Engineer: The target is the putative catalytic core domain-containing protein of the MazG NTP pyrophosphohydrolase type from Streptomyces: MNSAPWDTVRALAAHFEAAAAARGVHPPQSHVLQVLKIGEEFGEAAQAVIGATGSNPRKGHSHSWDDVHDEVCDVIITGMVALARMRPDAPAYFAEQLALKSARFLP

The starting minibinder is: GSENLTPEEIREKEALLAAIRKIRRPLRWNLGVLSRNKEQFRNEGALQVVPDEIEEMKANTEDAIQAADDEIEALEDQLA

Modelled complex:
């Protein structure tokens, strides 16, 4: 159960860190930009949901629910990348946060 | 107009309208956050690539807000 998602995400995080450094953008600025990108991905997901539920009687829907699912994945990936760029222990940190935050809802 | 809608269709469209208005609020909030961060980076002397990246995020957020505004208008017309 070594999480393959976290292995890939950490590779992406390293790639984006190197790309930012090549452009002269370093922490904390690069980390702030990555966090702001989560908000941008939320906007993409919102646009997809609006398009999938839209009421235009002449054209149908501009987006499918598969598009919504894809955008939700983008939000998740972007959040995981942000955490991994800011912490080397992102997988363990996330697992601990999930256990703590879910305790109020799950037995 | 609403004269051709069943009561169930009206309730469904009203619920969707309310949901889209709720989505628009955090989008507008995010736009404000982006603007404030852009100004802060400029004041700190960040390389131009930084505020340029924020401006791209703002443009994409504005597109999402426009999609919400367009759908709100369409629903309001259908319910009128």
């Amino acid at each position: 159960m070594n999480s393959a998602p976290w292995d890939t995400v950490r590779a992406l995080a390293a790639h984006f860190e190197a790309a930012a450094a090549a452009r002269g953008v370093h922490p904390p600025q690069s980390h702030v930009l990555q966090v702001l990108k989560i908000g941008e991905e939320f906007g993409e997901a919102a646009q997809a949901v609006i398009g999938a539920t839209g009421s235009n009687p002449r054209k149908g829907h501009s987006h499918s629910w598969d598009d919504v699912h894809d955008e939700v994945c983008d939000v998740i990936i972007t959040g995981m990348v942000a955490l991994a760029r800011m912490r080397p222990d992102a997988p363990a940190y996330f697992a601990e946060q999930l256990a703590l935050k879910s305790a109020r809802f799950l037995p | 107009g609403s004269e051709n809608l069943t009561p169930e269709e009206i309730r469904e469209k009203e619920a969707l309208l309310a949901a889209i208005r709720k989505i628009r609020r955090p989008l507008r909030w995010n736009l404000g956050v982006l603007s404030r961060n852009k100004e802060q980076f400029r004041n700190e002397g960040a390389l131009q690539v930084v505020p340029d990246e924020i401006e791209e995020m703002k443009a994409n957020t504005e597109d999402a807000i426009q999609a919400a505004d367009d759908e709100i208008e369409a629903l309001e017309d259908q319910l009128a």

Analyst: Every structure and binding effect here is computed, not measured.

Engineer: Gain, loss or no change from D63K+D77E in the binder?

Analyst: A large predicted loss, so the starting design remains the parent. D63 only grazes target Q47, and D77 has no lasting contact. The candidate cannot be placed reliably, which such marginal contacts don't explain.

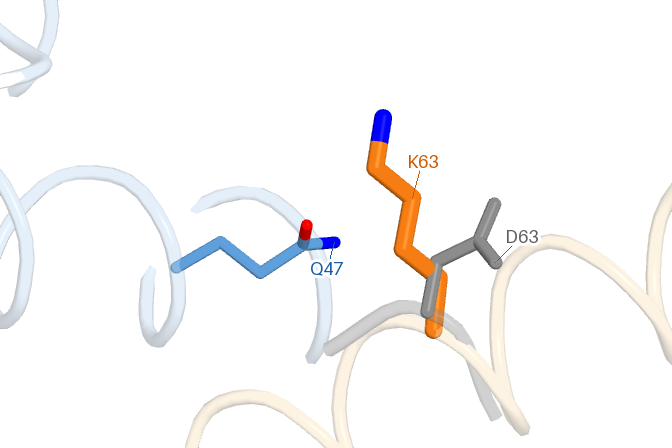
D63K beside target Q47, with the old side chain gray, the new one orange and target residues blue. Throughout, dashed lines are the polar contacts of just the one model drawn; some don't hold up in repeat predictions, and the text doesn't count them.

Engineer: Would you expect I20L+A64Y to destabilise the complex?

Analyst: Yes, likely by a lot, so neither is kept. I20, in the binder's first helix, rests on target I50, and A64, in the second, on target G43. Both substitutions reshape contacting side chains, but without a dependable model neither can be singled out.

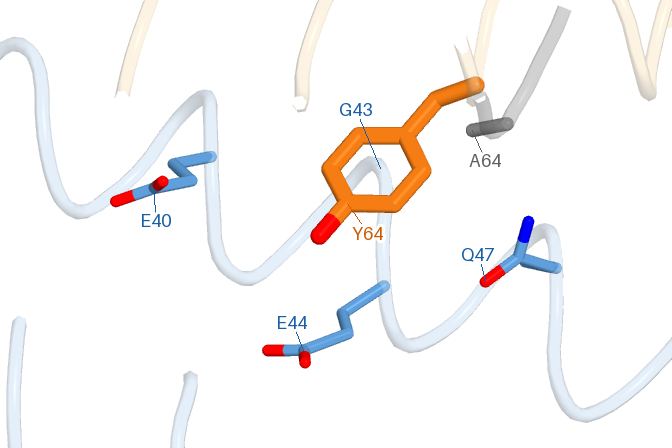
A64Y with target E40, G43, E44 and Q47.

Engineer: Does F41Y+D77E make the binder stickier?

Analyst: No, it is predicted to be far less sticky, and the parent stays. F41 lies against target Q29 and V32. Tyrosine adds a hydroxyl there, but the candidate's placement is uncertain, and D77E also featured in an earlier loss.

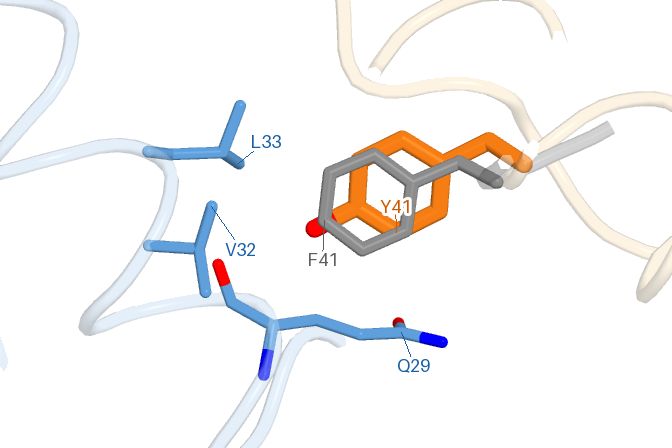
F41Y laid onto the parent's pose, with target Q29, V32 and L33.

Engineer: Say we engineer in M57E+D63L. What happens to binding?

Analyst: A large computed loss, so both are dropped. M57 spans target L33, L36, K37 and E40. No trustworthy pose emerges, but glutamate plausibly suits neither the leucines nor the like charge of E40. D63L may contribute too.

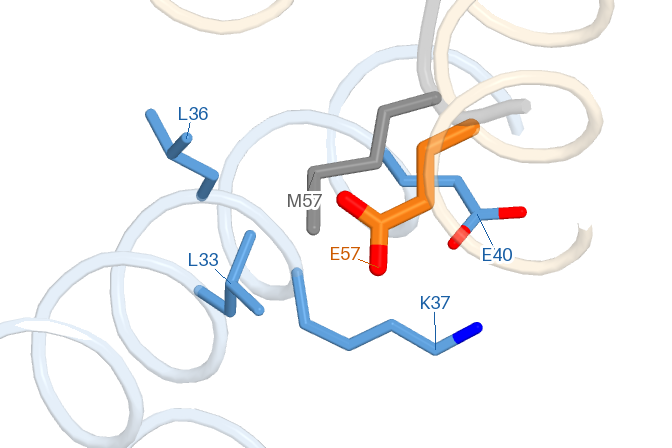
M57E with target L33, L36, K37 and E40.

Engineer: Which way does affinity move with E53W+L75A?

Analyst: Downward in the prediction, so the parent stands. Tryptophan trades E53's salt bridge to target R23 for packing against target R23, V25 and L33, while L75A gives up a faint touch on target S55. The charge pair may be worth more than the extra surface.

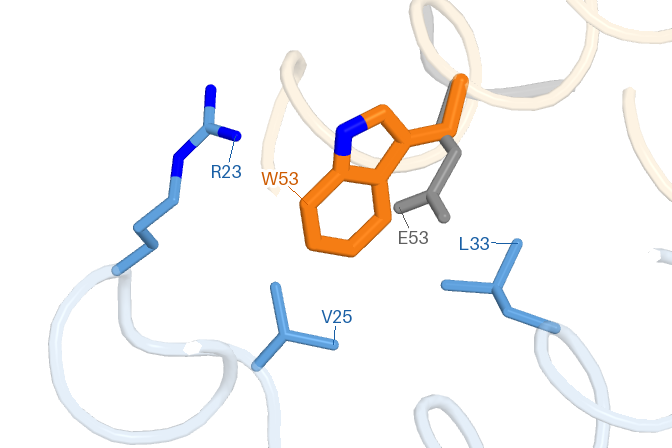
E53W with target R23, V25 and L33.

Engineer: Would swapping the parent for V50T+E53G improve our hit?

Analyst: No, that is a large predicted setback, with no reliable pose. Threonine puts a hydroxyl where V50 meets the nonpolar target V25 and L33. Glycine removes the salt bridge and tends to loosen helices. Either could hurt.

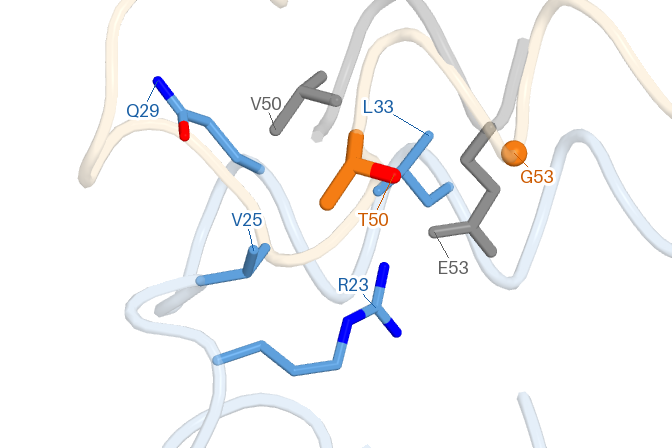
V50T+E53G laid onto the parent's pose, with target R23, V25, Q29 and L33.

Engineer: Gain, loss or no change from I20T+N37F?

Analyst: A predicted gain, and this candidate becomes the parent. T20 keeps isoleucine's contact with target I50. N37 touches target L36, whereas F37 covers both V32 and L36. An aromatic ring on that hydrophobic patch is a plausible cause, though the substitutions aren't separated.

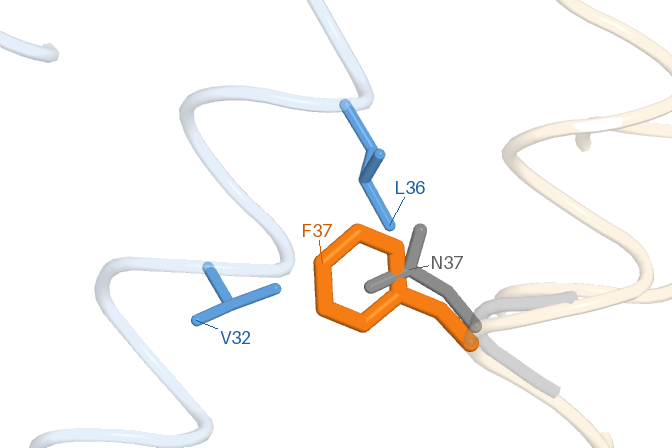
N37F with target V32 and L36.

Engineer: Should we expect K22Q+F41Y to destabilise the complex?

Analyst: Yes, likely severely, so neither carries forward. Binder position 22 stays clear of the target, while Y41 keeps target Q29 but loses V32. F37 picks up target L33, yet L16, I54 and M57 lose target T53, L36 and L33, respectively, suggesting a shifted fit.

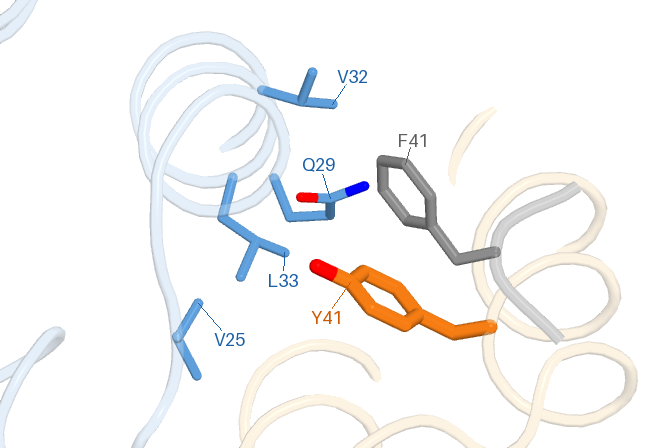
F41Y with target V25, Q29, V32 and L33.

Engineer: Is the binder stickier with L27Q+V49L?

Analyst: No, much less sticky in the prediction, so the parent remains. L27 sits on target F42 and A46; glutamine keeps F42 but exchanges A46 for G43. L49 adds a backbone hydrogen bond with target R23, while L16 and I54 lose contacts. A polar amide may suit L27's greasy site poorly.

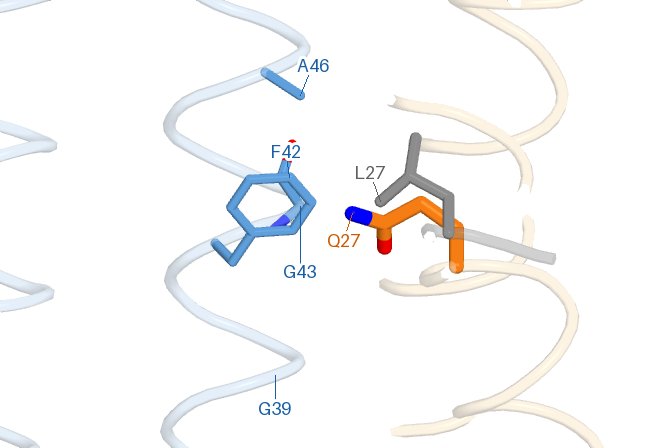
L27Q with target G39, F42, G43 and A46.

Engineer: Say we introduce A64F+E71P. Gain, loss or no real change?

Analyst: A computed gain, giving a new parent. A64 meets target G43 and Q47; F64 also reaches E40 and E44, probably because glycine leaves room for a ring. Bulk alone therefore seems unlikely to explain the I20L+A64Y loss.

P71 gives up E71's hydrogen bonds to target S55 and its contacts with target I50 and G54, nestling instead against the loop at S55 and N56. Binder L16 moves from target T53 to S55, I23 gains I50, and A74 gains P57, while M57 and Q78 lose contacts. The credit can't be assigned to either substitution alone.

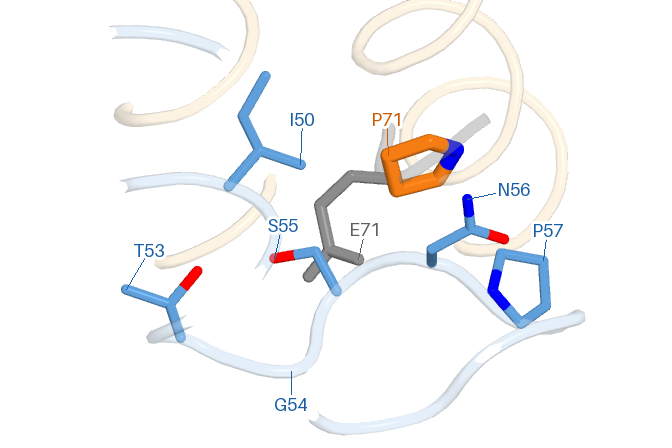
E71P with target I50, T53, G54, S55, N56 and P57.

Engineer: Where does affinity go with F41Y+V49L?

Analyst: Sharply downward, as modelled, so we keep the parent. Y41 again loses target V32, and binder I54 loses target L36. L49, like valine, merely brushes target R23 and V25.

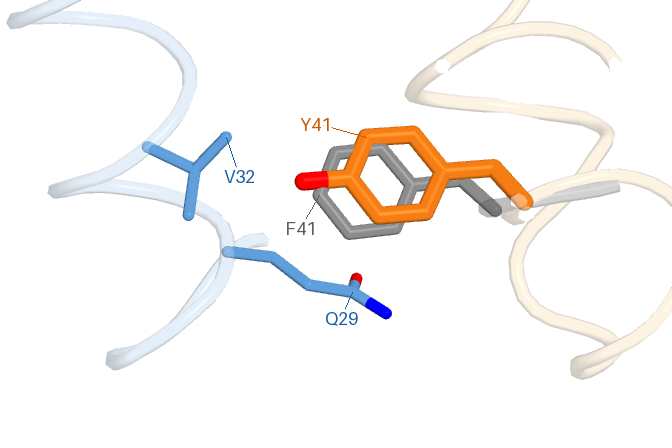
F41Y with target Q29 and V32.

Engineer: Would replacing the parent with F41W+A68K be an improvement?

Analyst: No, a major predicted setback. Tryptophan enlarges the ring facing target Q29 and V32, and lysine puts a long, charged chain where A68 skims target I50. Crowding is possible at either site, but the pose is too uncertain to tell.

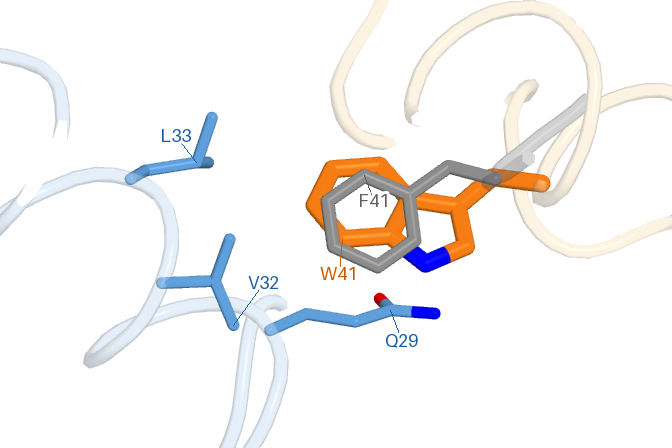
F41W with target Q29, V32 and L33.

Engineer: Gain, loss or no change from F41Y+E56D?

Analyst: Essentially no predicted change, and the parent is retained. Y41 holds both target Q29 and V32 here, and D56, like glutamate, only skims target E40. Binder I54 loses target L36 without evident cost. Tyrosine can thus be tolerated, and its earlier losses may reflect the partner substitutions or the missing V32 contact.

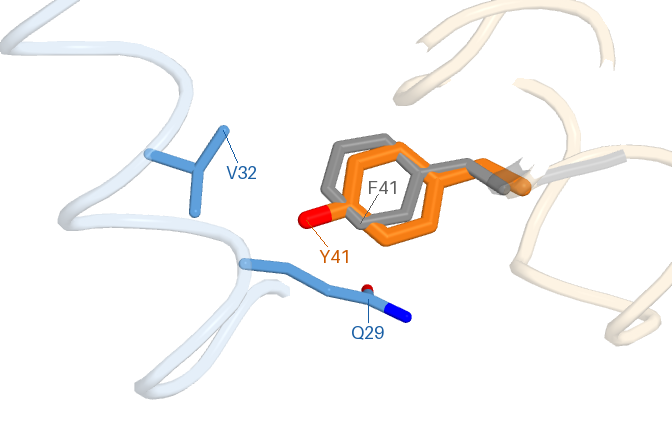
F41Y with target Q29 and V32.

Engineer: Would you expect I54M+F64K to destabilise the complex?

Analyst: Yes, likely greatly, so both are discarded. M54 keeps target L33 but loses L36. K64 forms a salt bridge with target E44 but lets go of E40, and binder L27 and V50 shed contacts too. The new charge pair apparently cannot offset the lost packing.

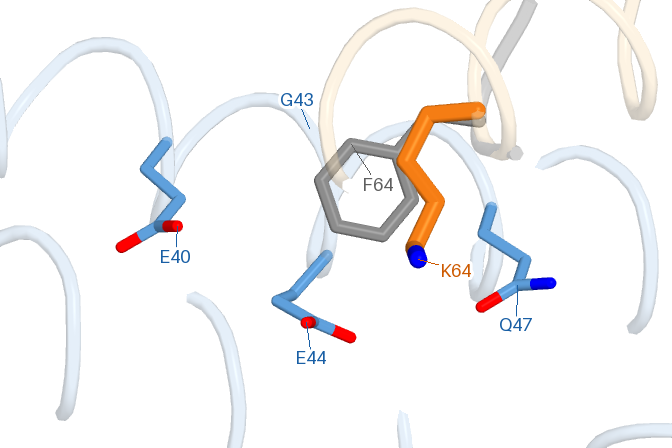
F64K with target E40, G43, E44 and Q47.

Engineer: Does L47M+E53N make it stickier?

Analyst: No, it is modelled as far less sticky, and the parent holds. L47, in the binder's loop, touches target G24, and E53 pairs with target R23. Neither replacement keeps a lasting contact, and binder I23 and L27 also lose packing. Every candidate replacing E53 fares worse, suggesting its charge matters, though it never changes alone.

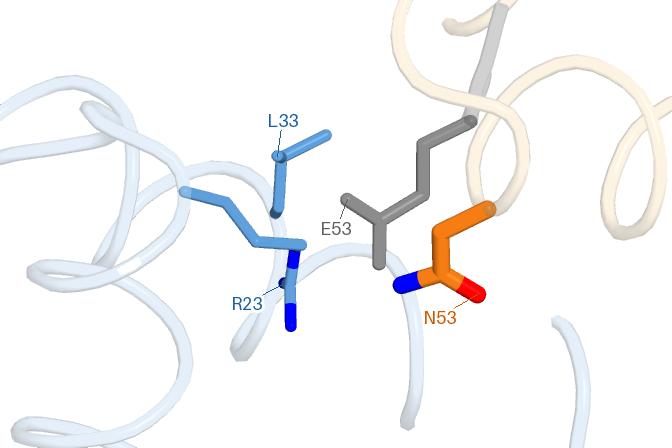
E53N with target R23 and L33.

Engineer: Suppose we build in I23V+V50W. What happens to binding?

Analyst: A large predicted loss, so neither is adopted. The shorter V23 keeps target A46 but misses I50. W50 adds target R23 to valine's contacts with V25 and L33, while binder I54 loses target L36. Lost reach at 23 or excess bulk at 50 could be responsible.

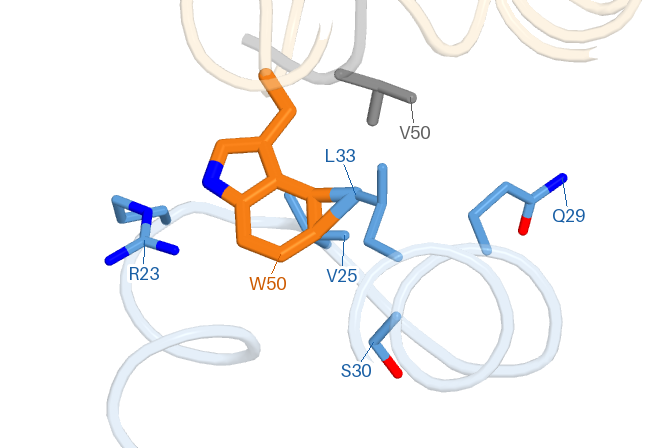
V50W with target R23, V25, Q29, S30 and L33.

Engineer: Which design comes out best overall?

Analyst: The one carrying I20T+N37F+A64F+E71P, predicted to bind far better than the start, with a confidently modelled interface: GSENLTPEEIREKEALLAATRKIRRPLRWNLGVLSRFKEQFRNEGALQVVPDEIEEMKANTEDFIQAADDPIEALEDQLA

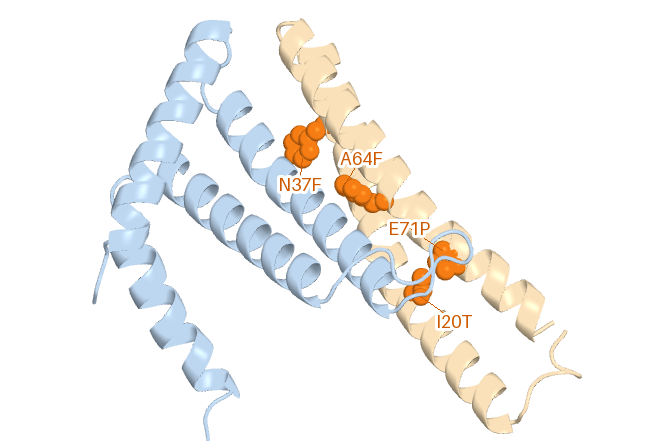
The final complex, with the target pale blue, the binder pale orange and side chains that differ from the start as orange spheres.

Engineer: What does this target want from a binder?

Analyst: The predictions favor nonpolar coverage of its helical face. Binder F37 and F41 cover target V32, while L34, V50, I54 and M57 supply aliphatic chains around target L33 and L36. Binder I23, P26 and L27 cover target F42, A46 and I50. Binder F64 lies over target G43, and P71 and A74 fit the target's S55–P57 loop.

Polar contacts complete the fit: binder E53 pairs with target R23, and N30 and N60 hydrogen-bond to the target's G39 backbone and E40, respectively.

The predictions disfavor candidates that remove E53's charge, put polar or charged groups at binder positions 27, 50, 57 or 64, or place tryptophan at 41 or 50. Since substitutions always come in pairs, each of these preferences is an inference.